# A helical minibinder against a rhodanese domain

The target was a rhodanese domain-containing protein from Actinomycetes. The binding site spanned two short helical stretches, their adjoining loops and the edge of another helix.

Target sequence: MSVVDSISAAEALSHTREGDAVVVDARPQVVRHQGSLPGAVVVDPTDVRSRLAPTPSGTFPVIGHRDTEINVVSVSSQAPRIAEQIADLGYTNVHYVDGGFPALRRTTP

Starting binder, 65 residues: SLMKIYKEARKDFLEDVDYKKFSVDELNKMFRQHLKETHPGLSKKNVSLLVKLFKVYIKKYKANN

Predicted structure:
Amino acid sequence: MSVVDSISAAEALSHTREGDAVVVDARPQVVRHQGSLPGAVVVDPTDVRSRLAPTPSGTFPVIGHRDTEINVVSVSSQAPRIAEQIADLGYTNVHYVDGGFPALRRTTP
Amino acid sequence: SLMKIYKEARKDFLEDVDYKKFSVDELNKMFRQHLKETHPGLSKKNVSLLVKLFKVYIKKYKANN
């Protein structure tokens, strides 16, 4: 069982802007309309495994590489579980954003 | 337990949704959908029960906030 740590909203934003980190937006559809996360890979929380699993040849077609930094955004009770599911698929650099979308909104100028 | 699910879902929903923009009826409809998306294993009966609890709560919550 993979253990996944949190990342602050400020660090998550910095890593996306200044590096090649990918935000996975795994919020329920009903709350995604509260505001967009431009550039994020949108993944319904029920589809995480089907969308992000590697191919039989071991490639990762949606994210591109198993070592890509992935920062998960969802609602508070779901984000750690979703991040663990992603890590269980073989991704080696997965965090969830502490405070989720509200924290990202507050941090974005 | 069902009550644990309710309290978690309620907290998640109210953290992410700007409740002041929506009516009680709109919030209740949104909460029902939120439960279906976050807890797809809940029976229709249990979803309806939790939505009824939410409606009572959200009326008081909007009145006091």

The binder's first helix lay against target V75, S76, S77 and P102, the following loop passed target Q34, and the second helix covered target P28, Q29, V30 and Q78. Each variant was built on, and compared with, the best design so far, called the reference. Every structure and every effect on binding described here was computed, and none was measured.

## The binder's loops and second helix

Y19L ranked worse than the starting design. Neither tyrosine nor leucine at this loop position kept steady contact with the target, but the neighboring binder D18 lost its backbone hydrogen bond to target Q34. The cost may therefore have been indirect, through a shift in the loop.

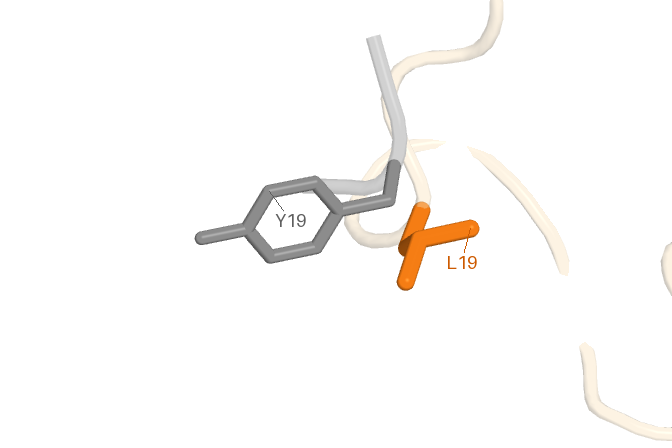
Y19L, with no target residue close enough to draw; close-ups show the old side chain in gray, the new one in orange and target residues in blue. Here and below, any dashes link polar atoms that lie close in one sampled model; a bond that most other predictions lack is treated as absent in the text.

P40L made no appreciable difference to the prediction and was not kept. Proline had only grazed target T46, whereas the longer leucine rested against it. Meanwhile, binder D12 lost its hydrogen bond to the backbone of target S76, so gain and loss may have canceled.

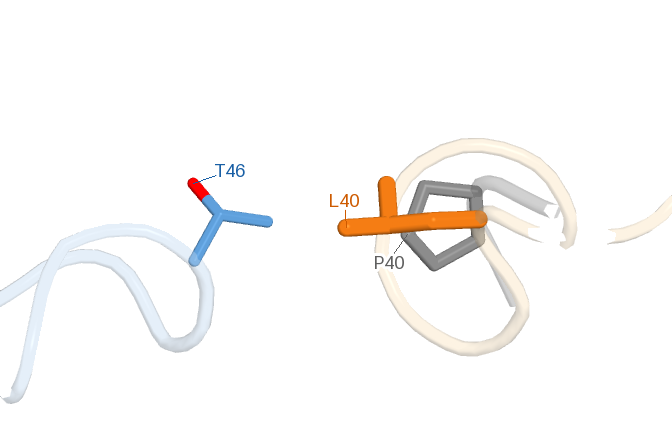
P40L beside target T46.

E37I was predicted to impair binding severely. From the second helix, the glutamate had lain against target P28 and Q29 and hydrogen-bonded to the backbone of Q29 and V30. Those two residues begin a helix, where exposed backbone NH groups make good partners for a carboxylate. Isoleucine cannot accept such bonds, which probably explains why the model could no longer place the binder with confidence.

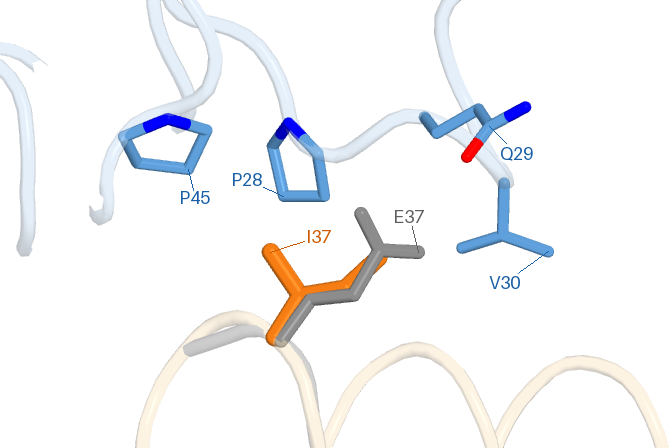
E37I overlaid on the reference pose, with target P28, Q29, V30 and P45.

V17I/F22Y came out ahead in the prediction and became the reference. Isoleucine preserved the valine's contact with target Q34, while the tyrosine, with its added hydroxyl, formed a hydrogen bond to that glutamine, which phenylalanine had merely brushed. Binder F13 also settled against target V31, and binder D16 against target V75. Either loop replacement, or both, could have been responsible.

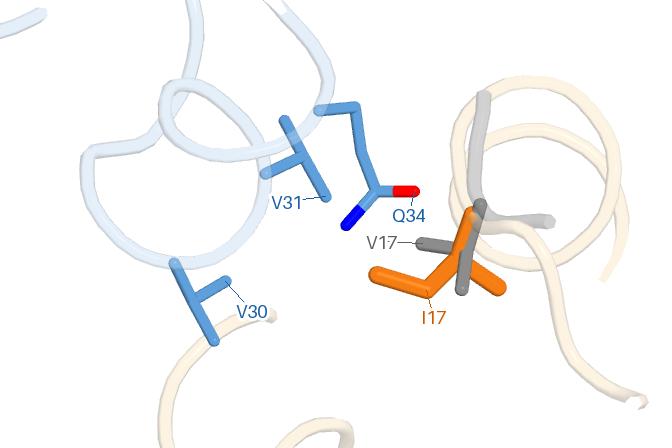
V17I among target V30, V31 and Q34.

I17L was disfavored by the calculation. Isoleucine had sat against target Q34, but leucine only skimmed H33 and Q34. Binder Y22 switched its hydrogen bond from target Q34 to H33, and binder D16 came away from target V31 and V75. Since the two side chains are isomers, shape evidently mattered here as well as hydrophobicity.

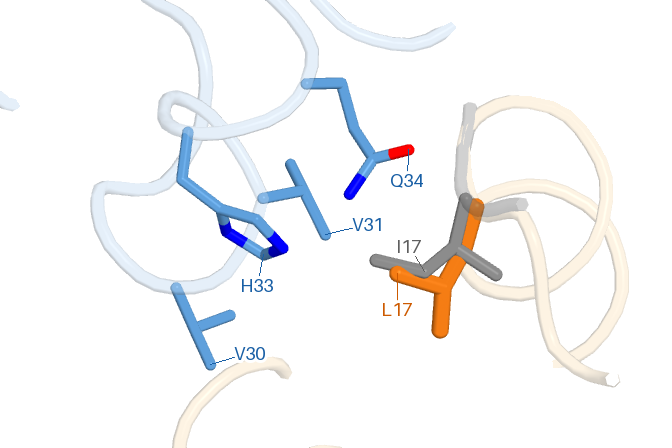
I17L with target V30, V31, H33 and Q34.

## Acidic side chains facing the target's helix ends

D18K/E37Y ranked far worse, and no reliable complex emerged. Binder D18 had bonded to target Q34 through its backbone, which lysine could in principle also do. Tyrosine at 37, however, put a bulky ring where the carboxylate had met the backbone of target Q29 and V30. That was the likelier cause, although the pair did not separate the effects.

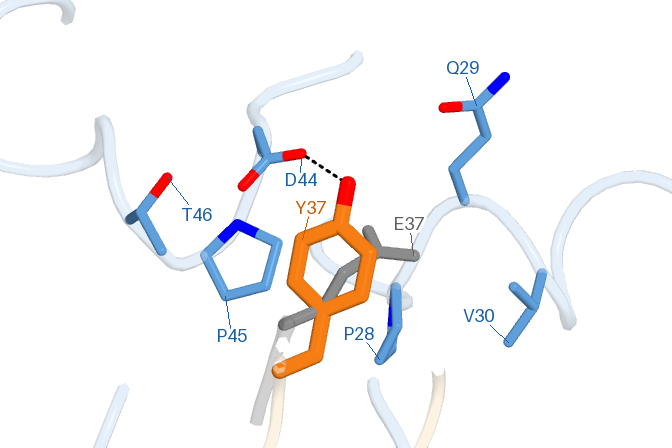
E37Y with target P28, Q29, V30, D44, P45 and T46.

D12V/H39Q was predicted to be highly damaging, leaving the binder's position uncertain. In the first helix, D12 had nestled against target V75 and S77, hydrogen-bonding to the S77 side chain and to the backbone at the start of that target helix. Valine has no polar group to do this. Binder H39 had made only glancing contact with target Q78, so suspicion fell mainly on the loss of the aspartate.

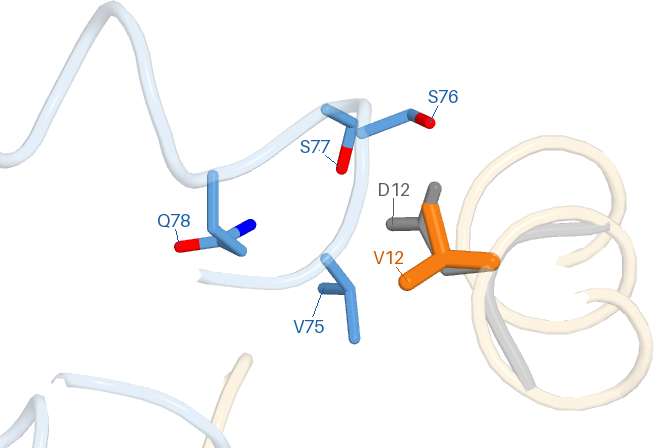
D12V superposed on the reference pose, near target V75, S76, S77 and Q78.

E37R, on its own, came out far behind in the prediction and gave no trustworthy binding arrangement. Arginine is long and polar, but it donates hydrogen bonds, whereas the backbone NH groups of target Q29 and V30 would need an acceptor. Polarity alone was apparently no substitute for the glutamate.

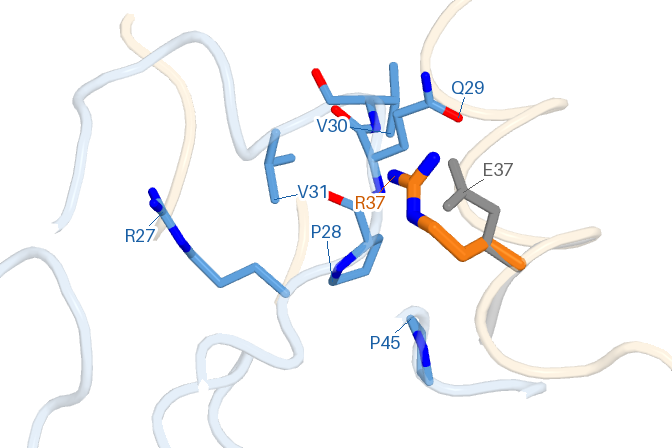
E37R placed on the reference pose, with target R27 through V31 and P45.

F13I/I17S/D18S/E37S was strongly disfavored, and the model failed to settle on an interface. The replacements shrank the hydrophobic side chains that had met target V31 and Q34, altered the residue whose backbone bonded to Q34, and again removed E37. Serine was probably too short to reach the backbone of target Q29 and V30, but no single replacement could be blamed.

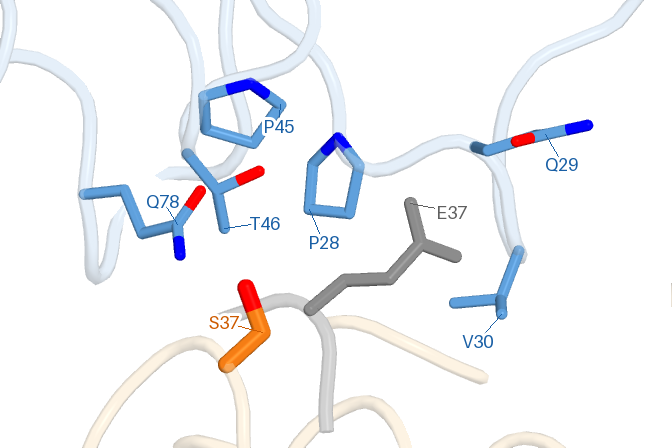
E37S with target P28, Q29, V30, P45, T46 and Q78.

## The first helix and the loop beyond it

D16E was predicted to improve binding, and the reference now carried it alongside I17 and Y22. Like the aspartate, the glutamate lay against target V31, V75 and P102, so the visible changes were in its surroundings. Binder I17 gained contact with target V31 as F13 lost it, and binder H34 moved from target P28 and V30 to V75. The extra methylene may have allowed a better fit while preserving the charge.

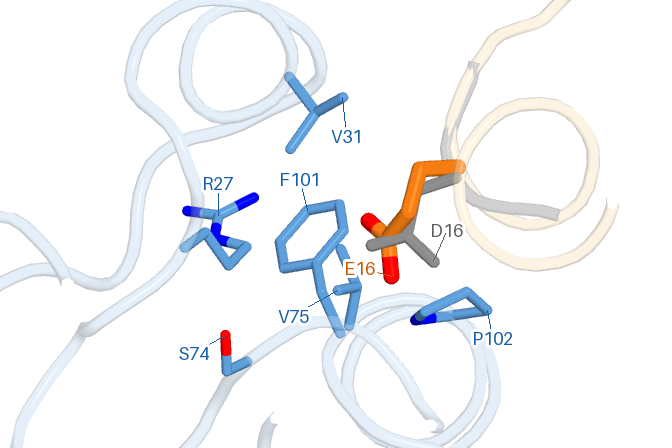
D16E among target R27, V31, S74, V75, F101 and P102.

E8R/E37R ranked much worse, with no dependable placement of the binder. E8, in the first helix, had touched target S77, and E37 had supplied the bonds to the backbone of target Q29 and V30. Because E37R alone had already had this effect, the variant said little about arginine at position 8.

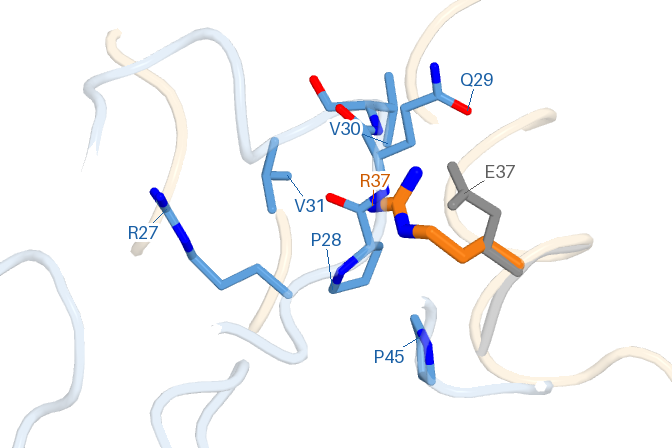
E37R overlaid on the reference pose, beside target R27 through V31 and P45.

D12G/E16Q/I17L/Q33K also fell far behind in the prediction and yielded no convincing complex. Glycine removed the side chain that had hydrogen-bonded to target S77, and glutamine neutralized the acid lying against target V31, V75 and P102. Leucine had already fared poorly at 17, and lysine brought a charge to the position next to target V30. Losing D12 was a plausible cause, but the effects could not be untangled.

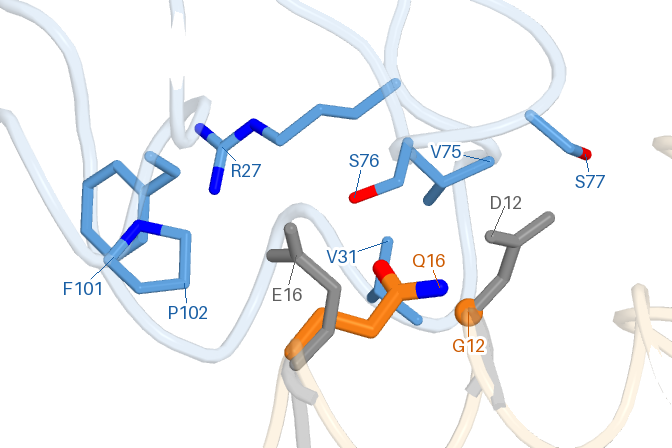
E16Q and D12G on the reference pose, with target R27, V31, V75, S76, S77, F101 and P102.

D12Y was predicted to be severely damaging by itself, as the model lost confidence in where the binder sat. The aspartate had fitted against target V75 and S77 and bonded to both the backbone and the side chain of S77. A tyrosine hydroxyl, at the far end of a ring, presumably could not reproduce that geometry. Together with the valine and glycine variants, this pointed to a need for a compact hydrogen-bond acceptor.

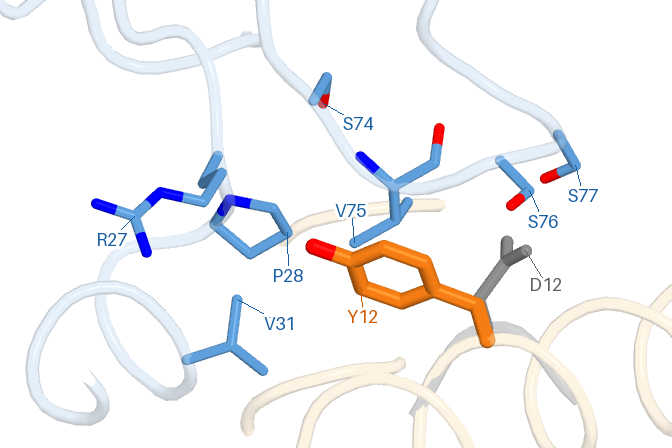
D12Y laid onto the reference pose, near target R27, P28, V31 and S74 through S77.

## The hydrophobic patch around target V30

E8D/I17F/Y19L/H34L was favored by the calculation and became the reference. Aspartate at 8 kept the contact with target S77. Phenylalanine at 17 added target V30 to the V31 and Q34 contacts of isoleucine, and leucine at 34 lay on target P28 and V30, where histidine had been against V75. Fuller coverage of this nonpolar patch was a reasonable explanation, though no replacement was isolated.

The gain came despite some losses. Binder D18 and Y22 no longer hydrogen-bonded to target Q34, binder T38 left target P28, and binder E37 came close to the like charge of target D44. L19 still had no steady target contact and was carried along, although it had ranked worse alone in the starting design.

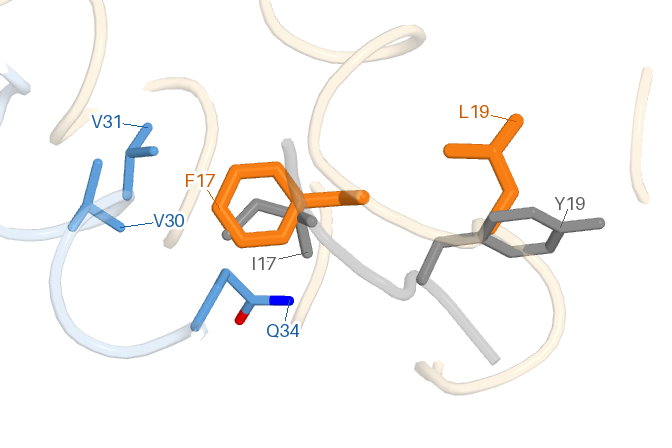
I17F and Y19L, with target V30, V31 and Q34.

## The outer surface and the contact at target P102

N28V/V51G was predicted to be tolerated, ranking about level with the reference, which stayed in place. These positions, in the binder's second and third helices, had no steady target contact before or after. Glycine generally destabilizes a helix, so an unchanged ranking of the interface did not show that the fold was equally stable.

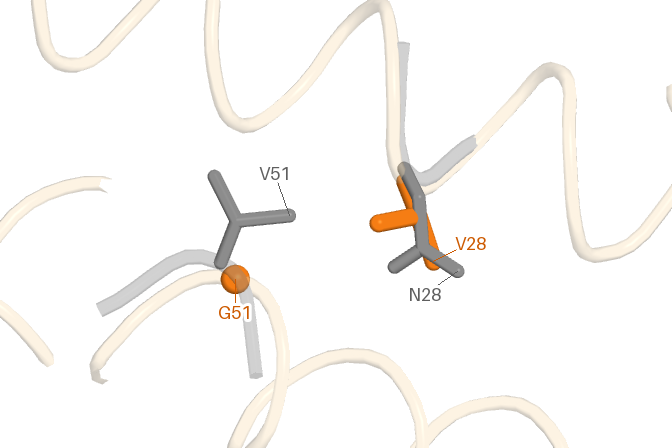
N28V and V51G, with no target residue near enough to be shown.

R10T/R32K left the prediction essentially unchanged and was not adopted. Threonine removed a positive charge from the first helix, while lysine conserved one in the second. Neither position engaged the target steadily with either side chain, which fitted the neutral result.

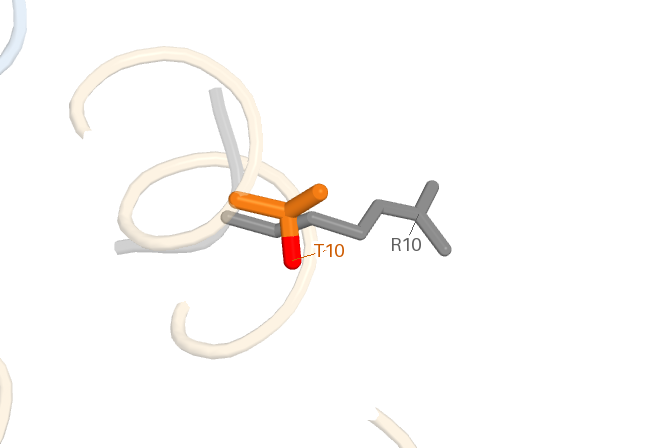
R10T, with no target residue within drawing range.

E16Q came out behind in the prediction. Glutamine kept the glutamate's contacts with target V31, V75 and P102 and even added a backbone hydrogen bond to target Q34, so the contacts did not explain the decline. The two side chains are nearly the same size, which suggested that the negative charge contributed.

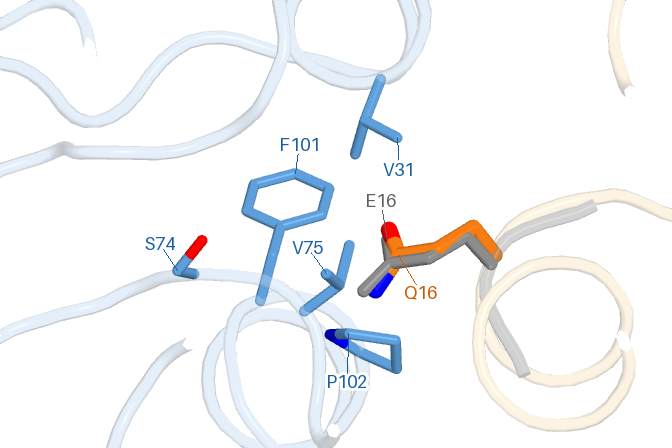
E16Q beside target V31, S74, V75, F101 and P102.

N46D/Y57F ranked about the same as the reference and was not carried forward. One replacement added a charge to the binder's third helix and the other removed a hydroxyl from it. Both positions stayed out of steady contact with the target, so there was little at the interface for them to change.

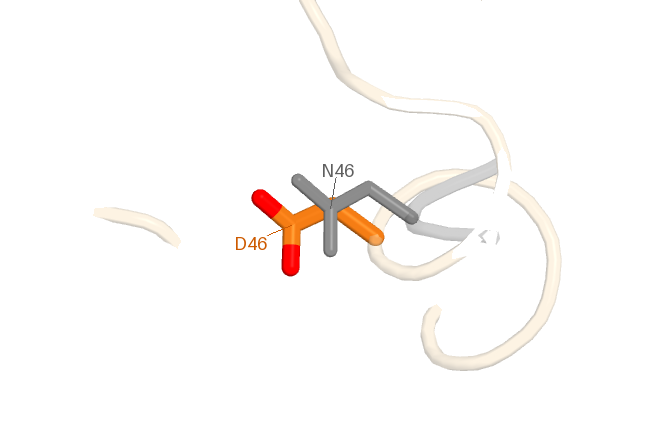
N46D, with no target residue close enough to appear.

## The resulting interface

The best design overall carried E8D/D16E/V17F/Y19L/F22Y/H34L relative to the start. It ranked far better than the starting binder, and its interface was predicted with confidence.

Final sequence: SLMKIYKDARKDFLEEFDLKKYSVDELNKMFRQLLKETHPGLSKKNVSLLVKLFKVYIKKYKANN

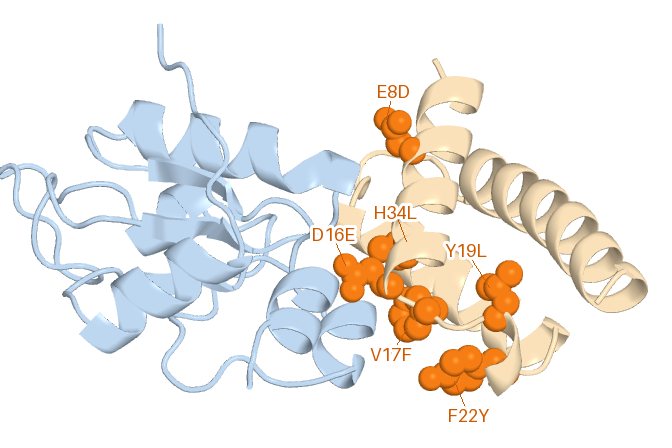
The whole final complex, with the target in pale blue, the binder in pale orange and the side chains that differ from the start as orange spheres.

Above all, the predictions favored two carboxylates placed at the starts of target helices. Binder D12 bonded to the backbone of target S76 and S77 and to the S77 side chain, while binder E37 bonded to the backbone of target Q29 and V30. Every variant that replaced either one ranked far worse, whether the newcomer was small, hydrophobic, aromatic or, at 37, positively charged. Both are best left alone, even with E37 lying near target D44.

Between these anchors, the calculation favored glutamate at binder position 16, against target V31, V75 and P102, over both the shorter aspartate and the neutral glutamine. It also favored nonpolar cover for target P28, V30 and V31, supplied by binder F17 and L34 with M30 alongside, although F17 and L34 were only tested as part of a group. Position 17 appeared to need a well-fitting hydrophobic side chain, and leucine was disfavored there. Binder D8, Q33 and T38 completed the rim at target S77, V30 and Q78.

Added hydrogen bonds to target Q34, or contact with target T46, did not guarantee a better ranking, and replacements away from the interface brought no predicted gain by themselves. What the predictions favored was a binder that keeps D12 and E37, places glutamate at 16 and fits hydrophobic side chains closely around target V30.